# Minibinder design against a Pseudomonas MarR family regulator

The target was a MarR family winged helix-turn-helix transcriptional regulator from an unclassified Pseudomonas.

Target sequence: MKPNSQTSEHVETPQFDTDSIVENHDEQLQAKISVDPRVYDDKGRSIAWRLKDTHRLYESRGQYLLLGREVTMGHWYYLRILSEHDGLSQQELSKRVGIHPNTAVPAMDNMEKNGLVTRVRDPKDRRRFCIHLTEKGRSLRDEMTPTLKALFARSVNGIADEELDMFFGVLEKIWSNLLNEKSAGSDAWEW

Starting binder: MLTEKQKKAYEIMAKGLAEGDVKEALKKVLKEVMNVDDPEEIEDYSEFAEDIAEMAKEDLEEELK

In silico complex, binder last:
Amino acid sequence: MKPNSQTSEHVETPQFDTDSIVENHDEQLQAKISVDPRVYDDKGRSIAWRLKDTHRLYESRGQYLLLGREVTMGHWYYLRILSEHDGLSQQELSKRVGIHPNTAVPAMDNMEKNGLVTRVRDPKDRRRFCIHLTEKGRSLRDEMTPTLKALFARSVNGIADEELDMFFGVLEKIWSNLLNEKSAGSDAWEW
Amino acid sequence: MLTEKQKKAYEIMAKGLAEGDVKEALKKVLKEVMNVDDPEEIEDYSEFAEDIAEMAKEDLEEELK
């Protein structure tokens, strides 16, 4: 029922409880919207799918480079942020990485188990835990930074500076368009 | 220079590639060598198993030269 799955063409019997007005609304809405196929098509090769698929390649290649290092590529993003901002709460850290705080809990548990971070209750606010890099976590980040930096450098080989500038500009505009839709009527998008 | 954990991880992945069981090999590496214990994360990364196994095999063969 997401962009890639048709809300099952409720037209015929999309859901058992929507065989009337809801079906007509969906058909009418779809009939009035014309969208560039690169942005959205019925085969799921939309702009969102392409972004996700490209990110998956970064994840796969980065995870290979981290093989045997007791961190996933997802954990790596936390190490990077903590090296700049040691002592953030889990909520603040998740916000800077761009994921929901509840997704961060298993990652922090695992990284603490592996000795990469510690959690210290804030003496001024016992409801908060502050996350600190250990010496092992800092050493791992320092050791792997050149290798992972090189991966990202290679990923843009042969791309001109003006092409990269345009790409990031377009990405920021898409981000802003999505945030404005949230601002217009939804409180569900905080990250 | 590969650490002992990296060598063990690469050998597990190369064996999995040779035996046609690369997803289980990567899950074993994640769980046992890297101490990753979130089942959802393990499953998610297991989808990259063939690509990771091939890169690991190439690097292990290079080290043996």

All structures and binding changes here were computed, and none was measured in the lab.

## Round 1: Q6W

Binder Q6, in helix 1, grazed target L67, G68 and R69. Introducing Q6W was predicted to weaken binding, so the starting design remained the parent. The tryptophan packed on target G68 and R69, but binder M34 lost target G68 and binder D37 lost a hydrogen bond to target N110. The bulky ring may have disturbed the neighbouring fit.

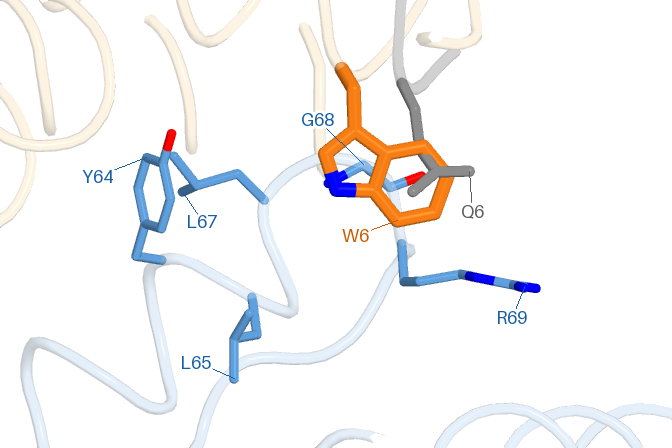
Q6W near target L67, G68 and R69, with the old side chain gray, the new one orange and target residues blue. Here and below, any dashes link polar atoms that lie close in one sampled model; the text follows the consensus of the predictions, so the two can differ.

## Round 2: A9M, V29A, D51F

Binder A9 and V29 (helix 2) packed on target L67, while D51 (helix 3) made polar contacts with target S60 and R61. The variant was expected to bind far less avidly than the parent and was dropped. It had no reliable placement, so crowding at 9, a gap at 29 and the lost charge all remained possible causes.

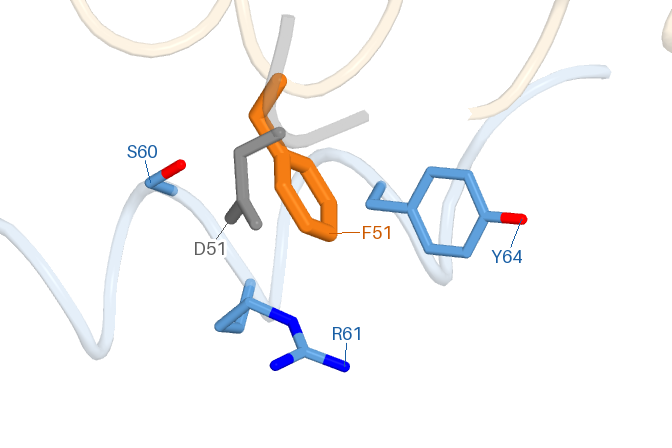
D51F near target S60, R61 and Y64.

## Round 3: A9D, F48Y

Binder A9 sat against target L67, and F48 lay on target R56, E59 and S60. The pair was computed to be strongly unfavorable and was discarded. No dependable complex emerged. Pressing a charge against leucine was a plausible cause, though neither swap was tested alone.

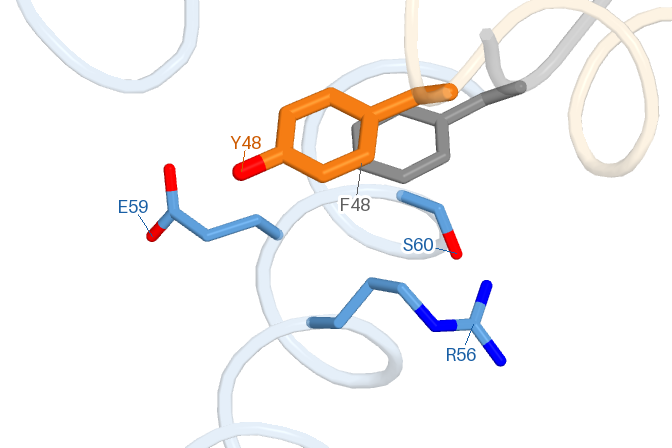
F48Y near target R56, E59 and S60.

## Round 4: M34Q, E41S, F48Y

Binder M34 packed on target L67, G68 and E70, E41 hydrogen-bonded to target T72 and H75, and F48 covered target R56, E59 and S60. With these swaps, modelled binding strengthened, and the variant became the parent.

Q34 hydrogen-bonded to the target backbone at L66, G68, R69 and V71, where a helix turns into a loop. An amide can satisfy exposed backbone groups far better than methionine, which may explain the gain, although no swap was isolated. S41 kept the bond to target H75. Y48 kept the old packing, pointing suspicion for round 3 toward A9D.

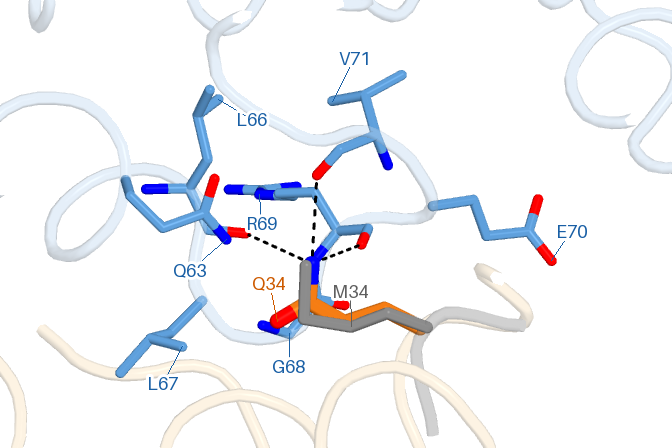
M34Q beside target residues L66 through V71.

## Round 5: K5R, Q34Y, S41Y, Y45P

Binder K5 touched target G68, Q34 held the target loop, and S41 bonded to target H75. Y45 packed on target Q63, T72 and M73 and bonded to E59 and the G74 backbone. Set against the parent, predicted binding was far inferior, and the variant was rejected. Its position was unresolved. Proline probably strained helix 3, and two well-connected side chains were lost together.

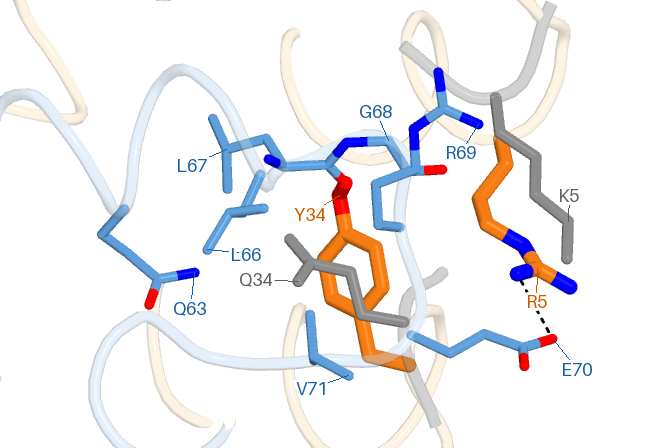
Q34Y and K5R near target residues L66 through V71.

## Round 6: T3Y, Q34S, V36M, Y48K

Binder T3 had no stable contact, and Q34 bonded to the target backbone. V36, in the loop after helix 2, packed on target V71, T72 and H75, and Y48 on R56, E59 and S60. The prediction was much weaker binding, so the parent stayed. No trustworthy pose showed why, but serine may have been too short to replace glutamine's bonds.

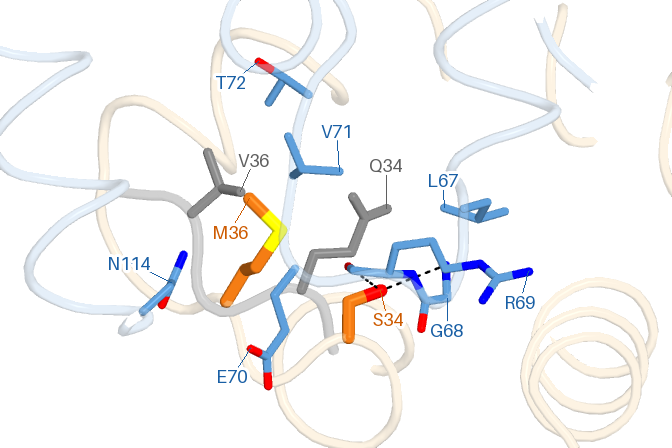
Q34S and V36M near target L67 through T72 and N114.

## Round 7: Y10F, D51S, I52L, M55F

Binder Y10, I52 and M55 surrounded target Y64, and D51 formed a salt bridge with target R56. Introducing these swaps was predicted to weaken binding sharply, and none was kept. The binder could not be placed with confidence. Losing the salt bridge or crowding target Y64 could have contributed.

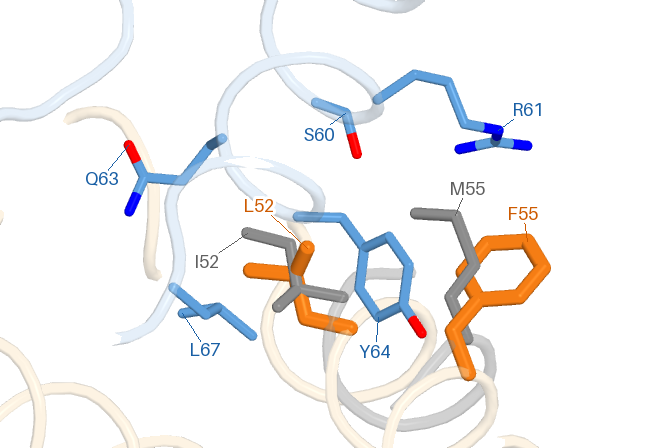
I52L and M55F near target R61, Q63, Y64 and L67.

## Round 8: L26V, M55I, D59V

Binder L26 brushed target L67, M55 packed on target R61 and Y64, and D59 hydrogen-bonded to that tyrosine. The variant was expected to bind less avidly and was set aside. V26 lost contact, while I55 and V59 offered target Y64 packing without hydrogen bonds, and binder I52 slipped off it. This suggested that the tyrosine benefits from polar partners too.

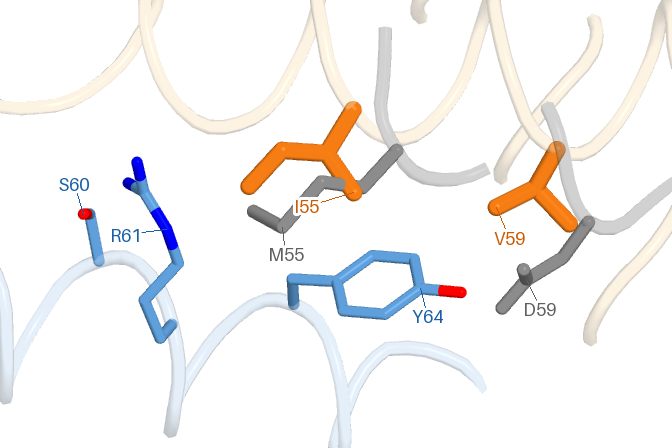
M55I and D59V near target S60, R61 and Y64.

## Round 9: L26M

Binder L26, in helix 2, only just reached target L67. L26M was computed to be favorable and entered the parent. Methionine lightly touched both target Q63 and L67. Its longer, flexible chain may have fitted this edge better, though such faint contacts explained little.

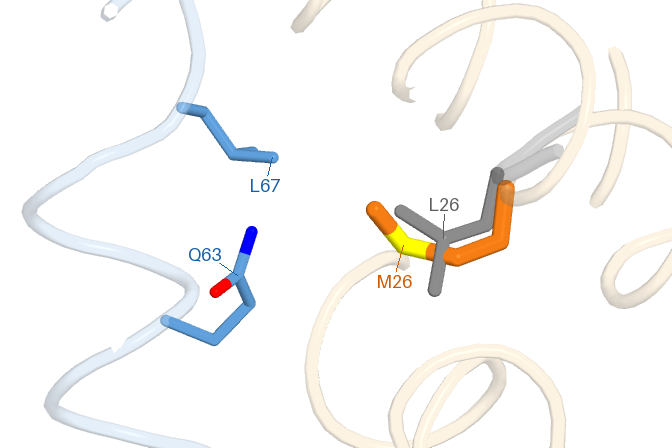
L26M near target Q63 and L67.

## Round 10: Q6N, Y10L, Q34N, Y48R

Binder Q6 skimmed the target loop that Q34 gripped, Y10 contacted target Y64 and L67, and Y48 covered target R56, E59 and S60. With these swaps, modelled binding weakened, and the parent was retained.

N6 grazed only target G68, and R48 kept the old packing. L10 lost target L67 and the bond to Y64. N34 still bonded to the target backbone but lost its packing and the bond to V71, perhaps because it is one carbon shorter.

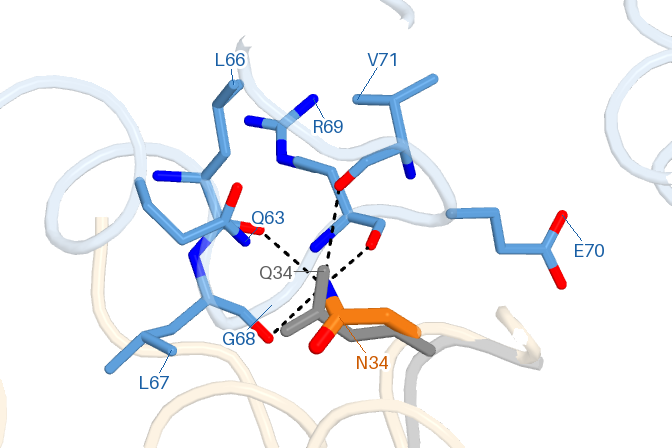
Q34N beside target residues L66 through V71.

## Round 11: M1E, Q6E

Binder M1 had no lasting contact, and Q6 lightly met target L67, G68 and R69. Compared with the parent, predicted binding was superior, so both swaps were adopted. E1 stayed free and E6 merely grazed target G68, leaving the gain unexplained by contacts. Negative charge near a helix's N terminus can stabilize it, which may have helped.

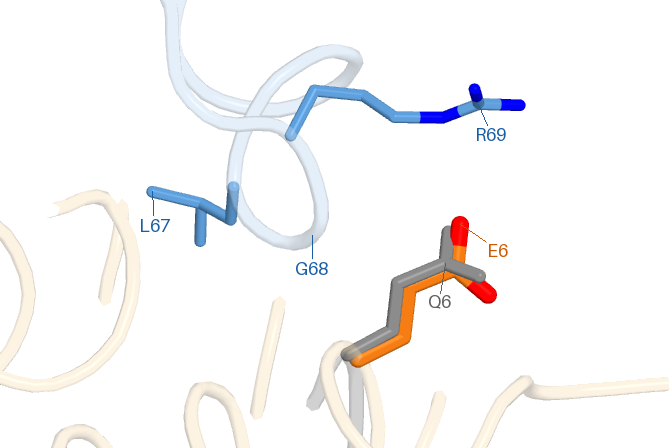
Q6E near target L67, G68 and R69.

## Round 12: K28R, D44Y, A49G, L64A

Binder K28, in helix 2, and D44, A49 and L64, in helix 3, all lacked steady target contacts. The prediction was improved binding, and all four swaps joined the parent.

Only Y44 reached the target, hydrogen-bonding to E59, an acid that aspartate would tend to repel. That made it the likeliest contributor, though it was not isolated. Elsewhere, binder D37 engaged target N110 more closely, while binder K5 and S41 lost bonds to target E70 and H75.

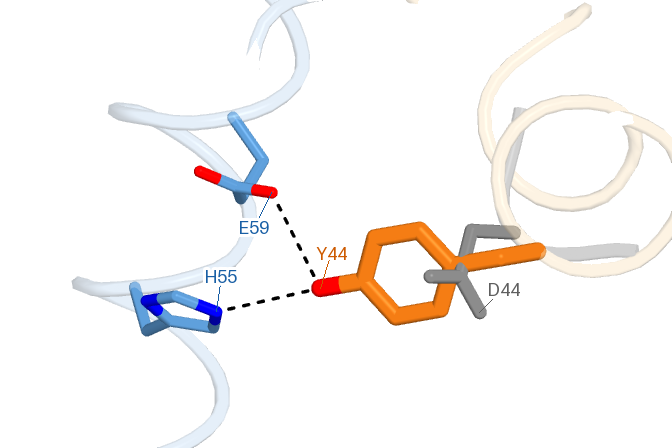
D44Y near target H55 and E59.

## Round 13: Y44F, Y45I, I52A

Binder Y44 and Y45 both hydrogen-bonded to target E59. Y45 also spanned target Q63, T72, M73 and G74, and I52 packed on target Q63 and Y64. Introducing these swaps was predicted to reduce binding greatly, so the parent stood.

F44 packed on target E59 and Q63, I45 retained only Q63, and A52 just brushed S60. Removing both hydroxyls while shrinking two central side chains probably hollowed out the interface.

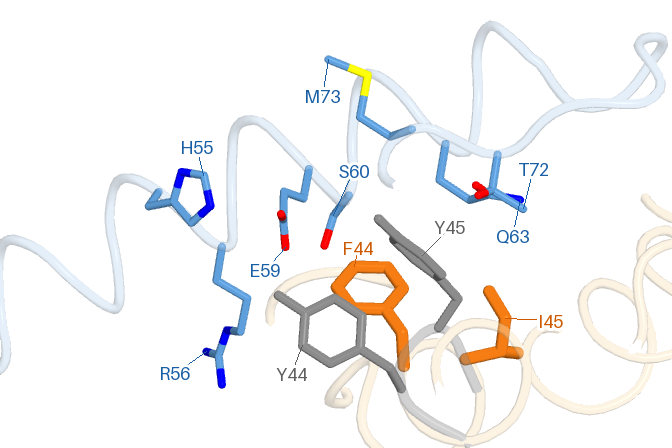
Y45I and Y44F near target E59, Q63, T72 and M73.

## Round 14: E6D, Y10K

Binder E6 grazed target G68, while Y10 bonded to target Y64 and packed on it and L67. The variant was expected to bind about as avidly as the parent, which was kept. D6 remained peripheral, and K10 packed only on target Y64. Lysine's long carbon chain may have partly replaced the ring.

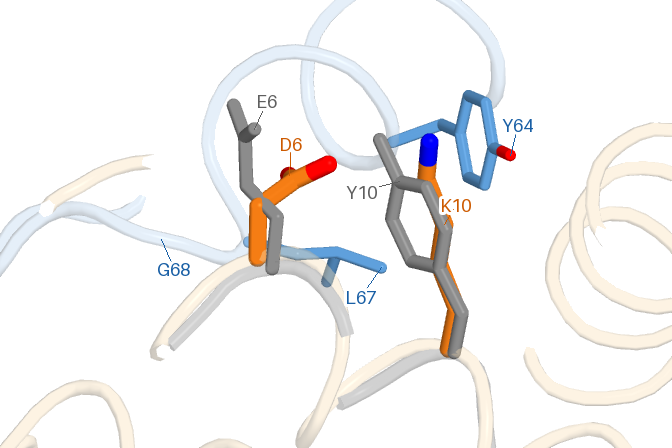
Y10K and E6D near target Y64, L67 and G68.

## Round 15: Y10T, V29I, D37A, Y48F

Binder Y10 contacted target Y64 and L67, V29 brushed L67, and Y48 covered target R56, E59 and S60. Binder D37 hydrogen-bonded to target N110 and formed a salt bridge with K113. The set was computed to be highly unfavorable and was dropped.

I29 and F48 preserved their contacts, but T10 lost the target and A37 scarcely reached target N110 and K113. Those two truncations seemed the likelier causes.

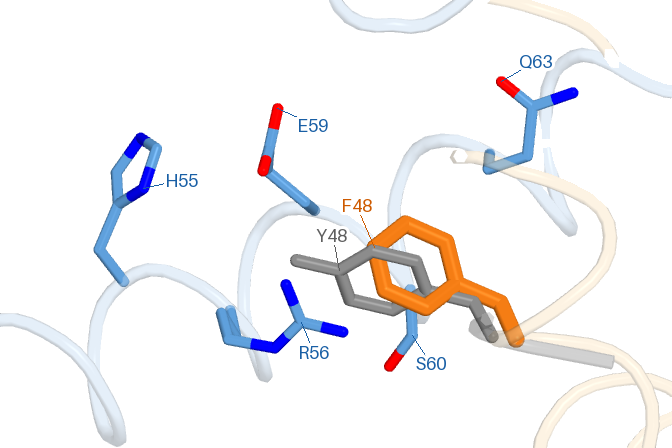
Y48F near target R56, E59 and S60.

## Round 16: E40R, D51M, D59P

Binder E40 hydrogen-bonded to target T103, D51 paired with target R56, and D59 bonded to target Y64. With these swaps, modelled binding fell steeply, and the parent was unchanged.

R40 only packed on target T103, M51 packed on L57 and S60 without the salt bridge, and P59 hardly touched Y64. Three polar links were gone, and proline may also have distorted helix 3.

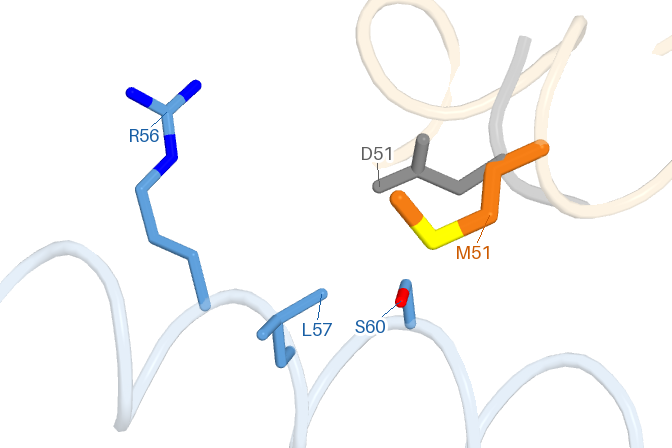
D51M near target R56, L57 and S60.

## Round 17: E40Q, I52L

Binder E40 bonded to target T103, and I52 packed on target Q63 and Y64. Predicted binding was indistinguishable from the parent's, and the swaps were not adopted. Q40 kept its packing but lost the bond, while L52 added target S60 and L67. Either both changes were mild or they offset each other.

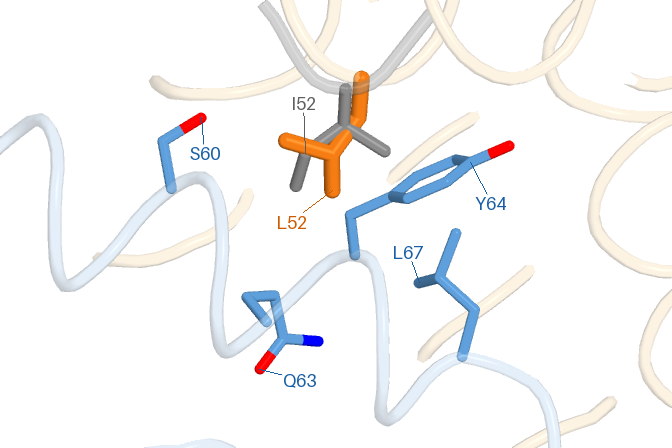
I52L near target S60, Q63, Y64 and L67.

## Final design

The best design was the round 12 parent, carrying M1E, Q6E, L26M, K28R, M34Q, E41S, D44Y, F48Y, A49G and L64A. It had a confidently modelled interface and was predicted to bind far better than the start.

Final binder: ELTEKEKKAYEIMAKGLAEGDVKEAMKRVLKEVQNVDDPESIEYYSEYGEDIAEMAKEDLEEEAK

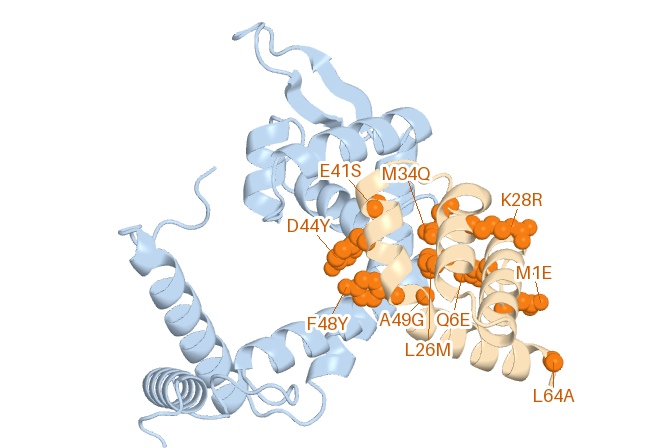
The final complex, with the target pale blue, the binder pale orange and side chains that differ from the start as orange spheres.

## What the target wants

The predictions favored binder helix 3 lying along target R56 to Y64. It carried tyrosines at 44 and 45 for target E59, an aromatic ring at 48, and aspartate at 51 for target R56. Isoleucine or leucine at 52, methionine at 55 and hydrogen-bonding aspartate at 59 met target Y64.

Elsewhere, they favored glutamine at binder 34 for the target loop's backbone and aspartate at 37 for target N110 and K113. Around target L67 and Y64, the preferred binder residues were alanine at 9, methionine at 26, and tyrosine or possibly lysine at 10.

Designs fared worse with tryptophan at binder 6, methionine or aspartate at 9, shortened side chains at 34, 37 or 45, no acid at 51, or proline in helix 3. Most of these came with other swaps, so their individual effects remained inferences.